Q: The target is a bacterial polymerase beta nucleotidyltransferase domain-containing protein.

Target sequence: MTNEKLIEQNIKVQDLPPEKRVKEEIRKVCARLDADLRGYKIVLFGSRGVGDAGERSDFDVGVLGESPLPLKTFYKMEDLFEEIETLYRIDWVDLNLTSTEFRREAMKKMEVLYG

Starting minibinder: MSPEEREREKRRERRRRRARKHREAIETLAEELLEMIARGDDPAEIAKKREALDAAIELAEYAEEKAKQ

Predicted starting complex, target first:
Amino acid sequence: MTNEKLIEQNIKVQDLPPEKRVKEEIRKVCARLDADLRGYKIVLFGSRGVGDAGERSDFDVGVLGESPLPLKTFYKMEDLFEEIETLYRIDWVDLNLTSTEFRREAMKKMEVLYG
Amino acid sequence: MSPEEREREKRRERRRRRARKHREAIETLAEELLEMIARGDDPAEIAKKREALDAAIELAEYAEEKAKQ
Repeated sequence: MTNEKLIEQNIKVQDLPPEKRVKEEIRKVCARLDADLRGYKIVLFGSRGVGDAGERSDFDVGVLGESPLPLKTFYKMEDLFEEIETLYRIDWVDLNLTSTEFRREAMKKMEVLYG
Repeated sequence: MSPEEREREKRRERRRRRARKHREAIETLAEELLEMIARGDDPAEIAKKREALDAAIELAEYAEEKAKQ
């Protein structure tokens, strides 16, 4: 395989937007658990939620609802997020269990990924 | 370290980080609850905060147990 062919294949893989790919994988996890997530929103917050993230910033992913996400569902999603093949860390948070101040800051600039 | 051991240790470390975050949230929620009580806030809002605190404690305990596996 020539250097040009390896560069072309590497460029094609690198042309996939890494942030968009991670978001789509997160959406796939949510869709698999649609029934369990009724009444909840899954959000991207923090630096990636405001579009100001550096290339290696974590993905801060949270759940919002009227009550905490059931424990079993929360950890099932954690396991599925851990299966996503990525170099990025996904920081999975139940925002219903955070301080009022933390939740307010997260909600100021966030992107809804599901729900 | 084998690839399999590396994956298991990575999973344990993520679980430990989550457990620490839940413990941090517990302290903040407890402080907020005490402040609400001291102010004489609406009993329904105090009850909701207590439920969130109880849920956070349960989640932290579960996360700690999972981190041992």

A: All the structures and outcomes discussed here are computed predictions, and none is a measurement.

Q: What does Ala60→Phe/Lys66→Glu, in the binder's second helix, do?

A: By the model, this variant is far more likely to bind than the start, so it becomes the baseline. Neither position holds a steady target contact before or after. The differences appear on the first helix: binder Arg14 gains packing against target Glu78 and a salt bridge to Asp79, and binder Arg15 settles against target Tyr75. Binder Arg17 no longer sits near the like charge of target Arg89, while binder Arg18 stops packing against Glu78. The benefit seems indirect, and neither change can be credited alone.

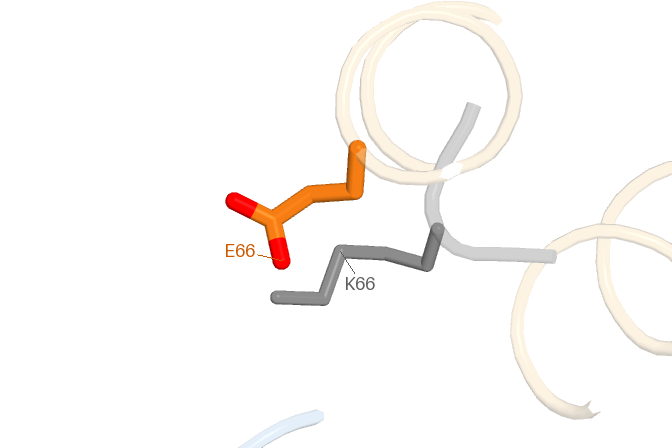
Lys66→Glu, with no target residue near enough to draw; close-ups show the old side chain in gray, the new one in orange and target residues in blue. These views use one predicted model apiece and draw its polar contacts as dashes; some don't hold up in repeat predictions, and the text doesn't count them.

Q: How about Glu51→Asn/Ala56→Met, also in the second helix?

A: That pair is far less likely to bind, by the model. In the baseline, binder Glu51 rests against target Pro68 and binder Ala56 just grazes target Leu97. The variant cannot be placed reliably on the target. Methionine may crowd a spot suited to a small residue, but the loss of glutamate could matter too.

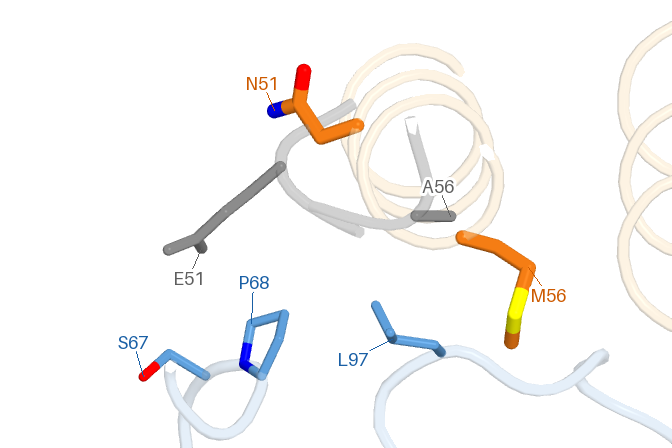
Glu51→Asn/Ala56→Met beside target Ser67, Pro68 and Leu97.

Q: What happens with Arg14→Gln, in the first helix?

A: The model makes binding much less likely. Arginine lies against target Glu78 and Glu82 and pairs with Asp79, whereas glutamine only brushes Glu82. Binder Arg15 also loses target Tyr75, binder Arg18 loses target Phe74 and the Trp92 backbone, and binder Arg17 is again near target Arg89. Glutamine appears to engage this acidic patch poorly and to unsettle its neighbours.

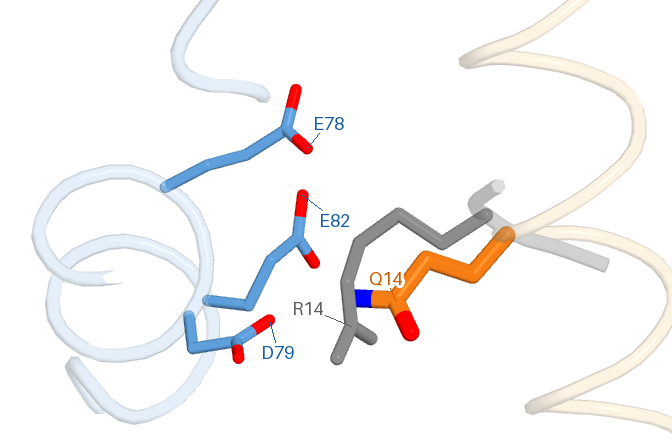
Arg14→Gln with target Glu78, Asp79 and Glu82.

Q: And Arg14→His?

A: It too is far less likely to bind, according to the model. Histidine keeps the packing against target Glu82 but gives up Glu78 and Asp79. Binder Arg18 picks up a salt bridge to Asp79, yet binder Arg15 loses its bridges and its packing, and binder Arg17 again approaches target Arg89. As with glutamine, the cost may lie in the wider rearrangement.

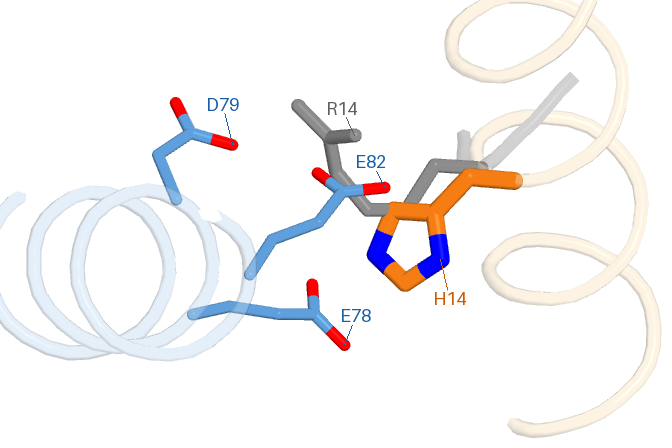
Arg14→His facing target Glu78, Asp79 and Glu82.

Q: What about His22→Val/Tyr62→Lys, one change on each helix?

A: Predicted binding becomes far less likely. In the baseline, binder His22 sits against target Phe74 and hydrogen-bonds to Tyr75, while binder Tyr62 covers target Leu71 and Tyr75. No dependable arrangement emerges for the variant. Valine's side chain cannot make that hydrogen bond, and lysine puts a charge where a ring met a hydrophobic surface, so either could be responsible.

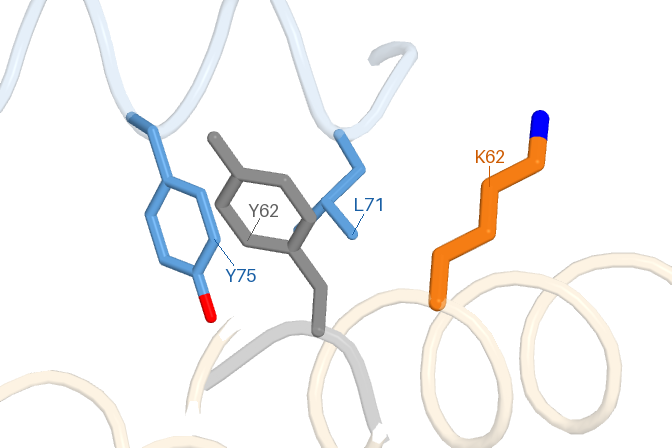
Tyr62→Lys next to target Leu71 and Tyr75.

Q: How does Arg15→Gln, in the first helix, fare?

A: This variant is more likely to bind, by the model, and the change joins Ala60→Phe/Lys66→Glu in the baseline. Arg15 lay against target Tyr75 and bridged to Glu78 and Asp79, while glutamine makes no lasting contact. However, binder Arg14 gains a salt bridge to target Glu82, and binder Arg18 gains one to Asp79, though each loses some packing. Binder Lys21 takes over from Arg18 in hydrogen-bonding to the target's Trp92 backbone. Perhaps thinning a crowded cluster of arginines lets the others pair better.

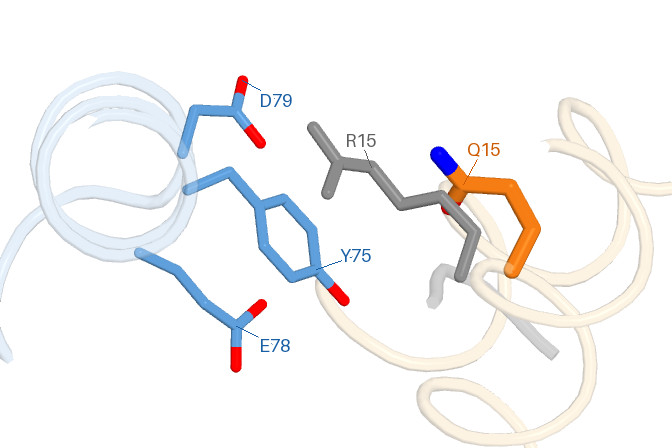
Arg15→Gln with target Tyr75, Glu78 and Asp79.

Q: What comes of Ala52→Trp/Tyr62→Met, both in the second helix?

A: The model finds it much less likely to bind. Binder Ala52 lightly touches target Pro68, Asn96 and Leu97, and binder Tyr62 lies over target Leu71 and Tyr75. With both replaced, the binder has no reliable placement. Tryptophan may be too bulky for that gap, and methionine lacks tyrosine's flat ring, but their effects cannot be separated.

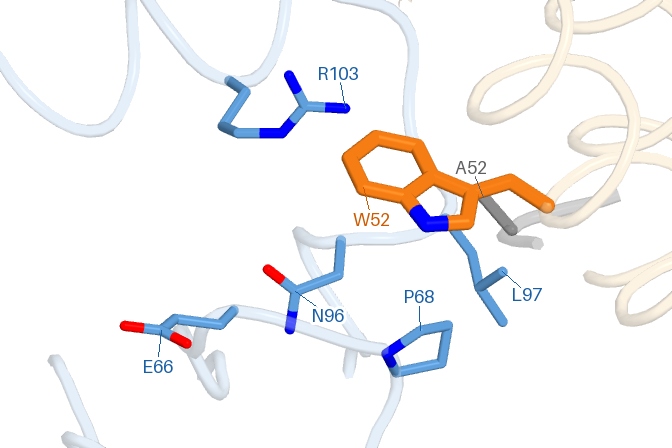
Ala52→Trp among target Glu66, Pro68, Asn96, Leu97 and Arg103.

Q: And Glu58→Gly/Tyr62→Phe, on that same helix?

A: It is less likely to bind, by the model. Phenylalanine keeps tyrosine's packing against target Leu71 and Tyr75, and binder position 58 skims Leu71 either way. Farther off, binder Glu32 loses a hydrogen bond to target Thr100. The local contacts do not explain the decline; glycine may loosen the helix, or the tyrosine hydroxyl may matter.

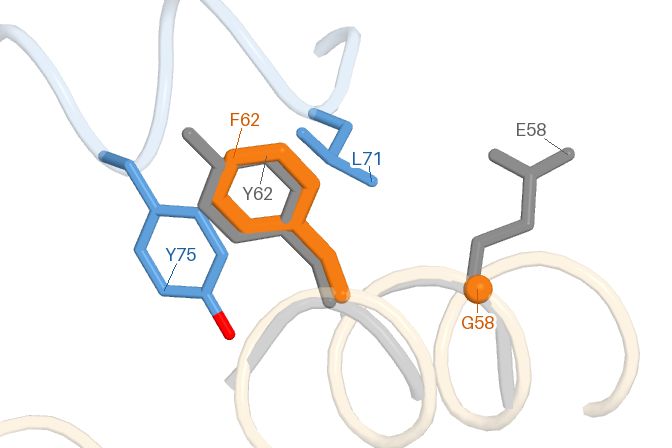
Glu58→Gly/Tyr62→Phe alongside target Leu71 and Tyr75.

Q: What if the pair is Leu29→Lys/Tyr62→Phe?

A: Then the model rates binding far less likely, and gives no trustworthy complex. Binder Leu29, on the first helix, normally meets target Leu97, a hydrophobic pairing that a charged lysine would probably disrupt. Since Phe62 still covered target Leu71 and Tyr75 in the previous variant, suspicion falls on Lys29, although it is not tested alone.

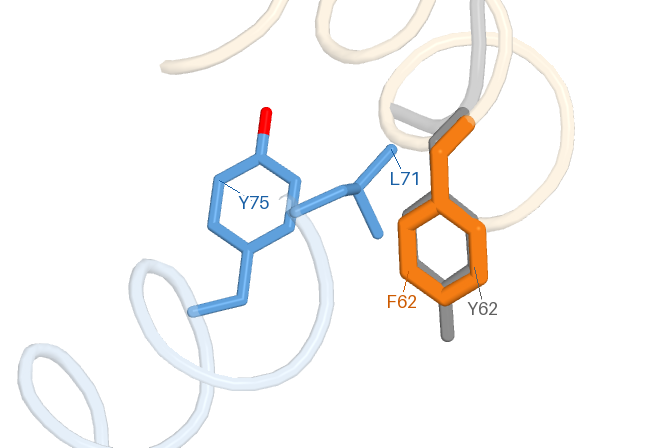
Tyr62→Phe near target Leu71 and Tyr75, with the variant laid onto the earlier design's pose.

Q: What does Glu32→Asn do, late in the first helix?

A: This single change leaves the design far less likely to bind, by the model. Binder Glu32 nestles against target Ser99 and Thr100, hydrogen-bonding to both the backbone and side chain of Thr100. With asparagine, the binder's position becomes uncertain. A shorter, neutral side chain plausibly cannot reproduce those bonds.

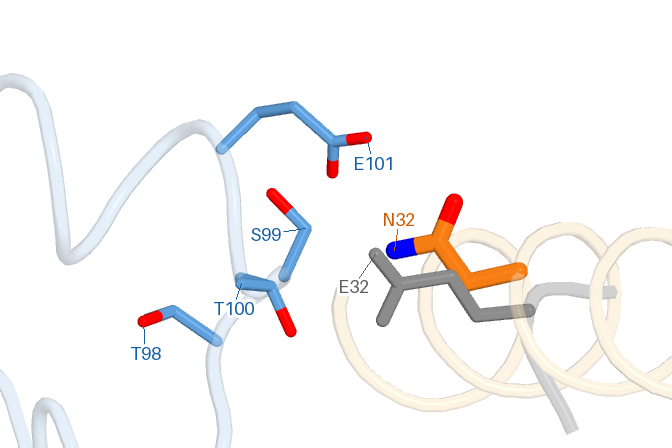
Glu32→Asn beside target Thr98, Ser99, Thr100 and Glu101.

Q: How about Arg14→Met/Glu51→Asp?

A: By the model it is about as likely to bind as the baseline, which stays in place. Methionine trades the salt bridges to target Asp79 and Glu82 for packing against Glu82, and binder Arg11 steps in to pair with Asp79. The shorter Asp51 keeps only a light touch on target Pro68. Arg11 may make up for the missing charge. The glutamine and histidine variants still carried Arg15, so they are not directly comparable.

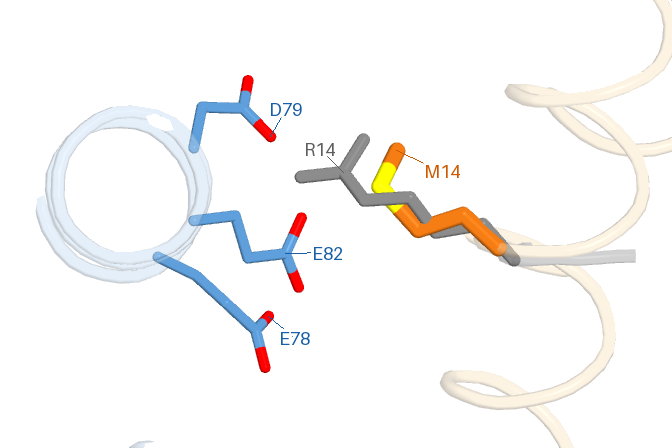
Arg14→Met with target Glu78, Asp79 and Glu82.

Q: And Arg14→Lys?

A: The predicted likelihood of binding is essentially unchanged, and Arg14 stays. Lysine makes the same salt bridges to target Asp79 and Glu82, while binder Glu58 gains packing against target Leu71. Either long, positive side chain seems able to serve these acids.

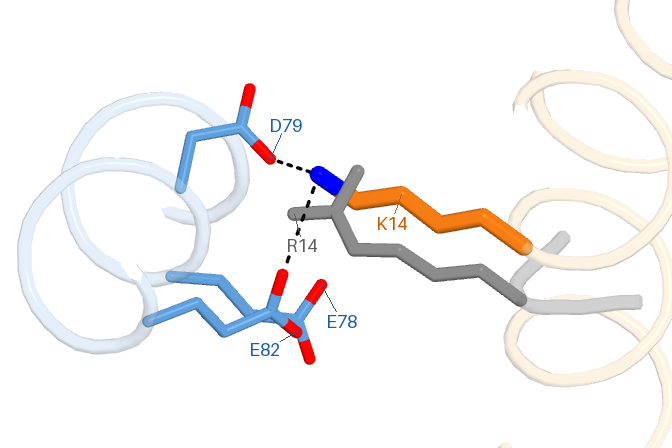
Arg14→Lys opposite target Glu78, Asp79 and Glu82.

Q: What about Thr28→Ile, in the first helix?

A: The model sees it as neither more nor less likely to bind, so it is not carried forward. Both side chains lean on target Ser99. Both also branch close to the backbone, and the tie suggests that threonine's hydroxyl is not needed here.

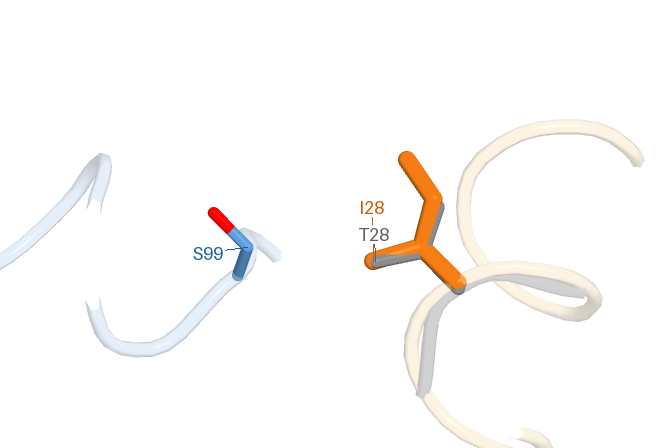
Thr28→Ile next to target Ser99.

Q: How does Lys48→Ile/Lys49→Gln, in the second helix, turn out?

A: Binding is far less likely, by the model. Binder Lys48 only grazed target Glu66, and isoleucine has no steady partner. Binder Lys49 hydrogen-bonded to target Thr100, which glutamine scarcely reaches. Binder Glu51 also loses its packing against target Pro68, although binder Arg18 gains a hydrogen bond to the target's Tyr75 backbone. The lost Thr100 bond is a plausible cause, but Ile48 may contribute.

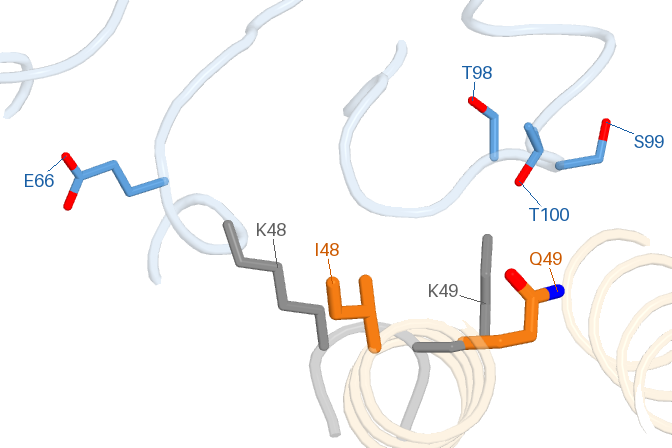
Lys48→Ile/Lys49→Gln with target Glu66, Thr98, Ser99 and Thr100.

Q: What follows from Lys21→Trp/Lys49→Asn, one on each helix?

A: The model judges this variant much less likely to bind. Tryptophan lies against target Val93 and Phe102, but gives up lysine's salt bridge to Asp91 and hydrogen bond to the Trp92 backbone. Binder Asn49 loses target Thr100. Binder Arg11, Arg14 and Gln15 gain polar contacts with the acidic patch, while Arg18 loses its bridge to target Asp79, and binder His22 and Leu59 lose hydrogen bonds to target Tyr75. The new contacts apparently do not repay those losses.

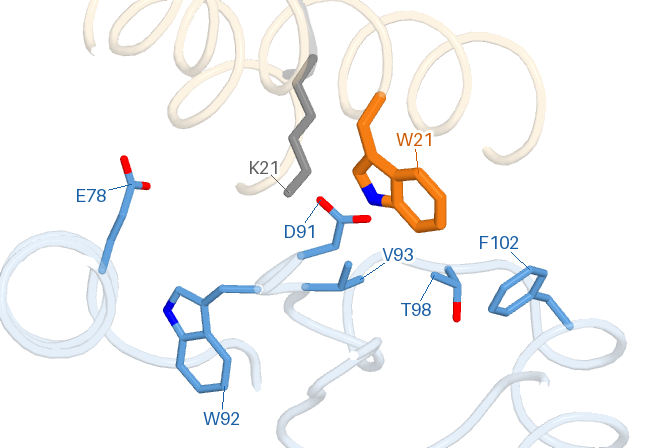
Lys21→Trp amid target residues including Asp91, Trp92, Val93 and Phe102.

Q: And Glu65→Arg, near the end of the second helix?

A: It is about equally likely to bind, by the model, and the baseline stands. Neither side chain has a steady contact with the target. Binder Lys49 comes near the like charge of target Arg103, with no evident cost. The charge reversal is probably tolerated because it lies outside the interface.

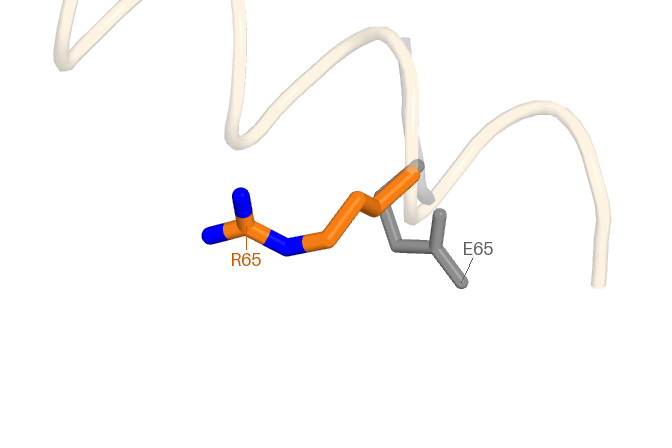
Glu65→Arg, with no target residue close enough to be shown.

Q: What does Leu29→Asn/Tyr62→Leu do?

A: It makes predicted binding far less likely, with no well-defined complex. Asparagine puts a polar group where binder Leu29 met target Leu97, and leucine replaces the ring that covered target Leu71 and Tyr75. Both hydrophobic contacts may suffer, though the share of each is unknown.

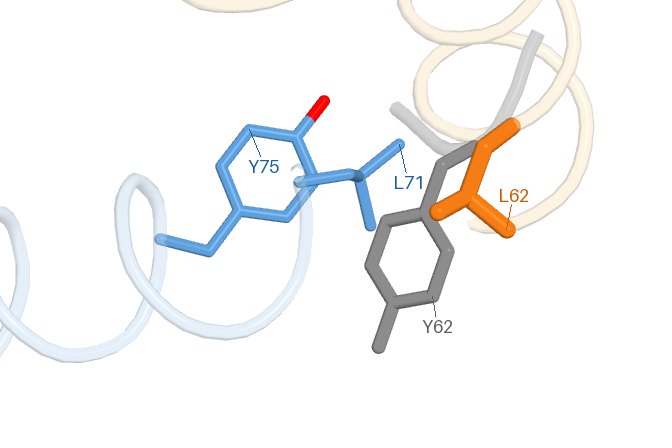
Tyr62→Leu beside target Leu71 and Tyr75.

Q: How about Arg14→Ala/Lys21→Thr, both in the first helix?

A: By the model, the pair is far less likely to bind, and it cannot be positioned with confidence. In the baseline, binder Arg14 bridges to target Asp79 and Glu82, and binder Lys21 holds target Asp91 and the Trp92 backbone. Short, neutral side chains presumably reach neither site, but this variant cannot show which loss matters more.

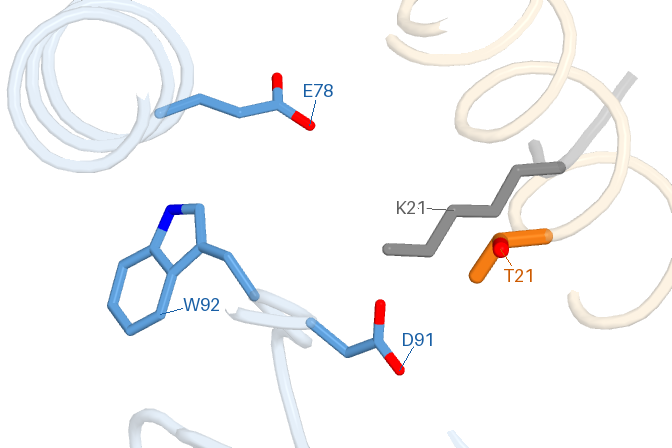
Lys21→Thr with target Glu78, Asp91 and Trp92.

Q: What happens with Arg14→Leu?

A: The model puts it level with the baseline in likelihood of binding, so Arg14 is kept. Like methionine, leucine gives up both salt bridges and rests against target Glu82, while binder Arg11 pairs with target Asp79. On this baseline, a charge at position 14 appears dispensable when packing and a neighbouring arginine compensate.

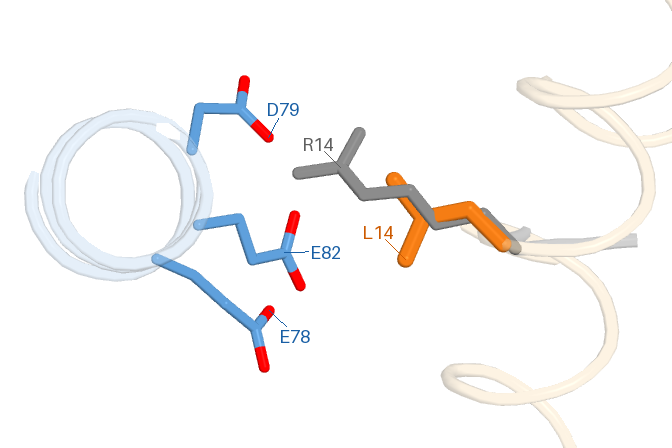
Arg14→Leu facing target Glu78, Asp79 and Glu82.

Q: Which design comes out best overall?

A: The one carrying Arg15→Gln/Ala60→Phe/Lys66→Glu. By the model, it is far more likely to bind than the start, and its interface is predicted with confidence.

Its sequence: MSPEEREREKRRERQRRRARKHREAIETLAEELLEMIARGDDPAEIAKKREALDAAIELFEYAEEEAKQ

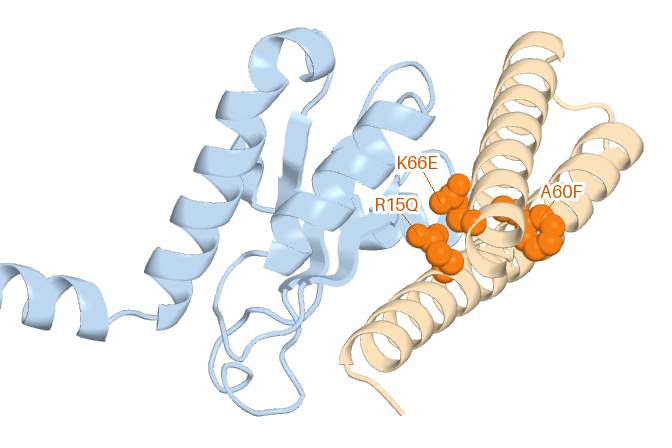
The whole final complex, with the target in pale blue, the binder in pale orange and the side chains that differ from the start as orange spheres.

Q: So what does this target want from a binder?

A: The predictions favor positive side chains facing the target's Glu78, Asp79 and Glu82, supplied by binder Arg14 and Arg18, with glutamine preferred to another arginine at 15. With Gln15 present, position 14 also accepts lysine, leucine or, alongside Asp51, methionine. Glutamine and histidine at 14 fare badly beside Arg15.

They also favor long polar side chains at specific sites. Binder Glu32 at target Thr100 has the clearest support. Binder Lys49 at Thr100 and Lys21 at target Asp91 and Trp92 look important too, on the evidence of paired changes.

Hydrophobic contact comes from binder Leu29 against target Leu97, and from binder Leu59 and Tyr62 over the target's patch of Leu71, Phe74 and Tyr75, where binder His22 adds a hydrogen bond. Binder Glu51 and Ala55 cover target Pro68. Every variant replacing Leu29 or Tyr62 does worse, although neither is changed alone.

The predictions favor keeping Phe60 and Glu66 together, despite their lack of steady contacts, and leave some freedom at binder positions 28 and 65. They argue against shortening the side chains at 21, 32 and 49 or making 29 polar and, more tentatively, against bulk at 52 or 56 and glycine at 58.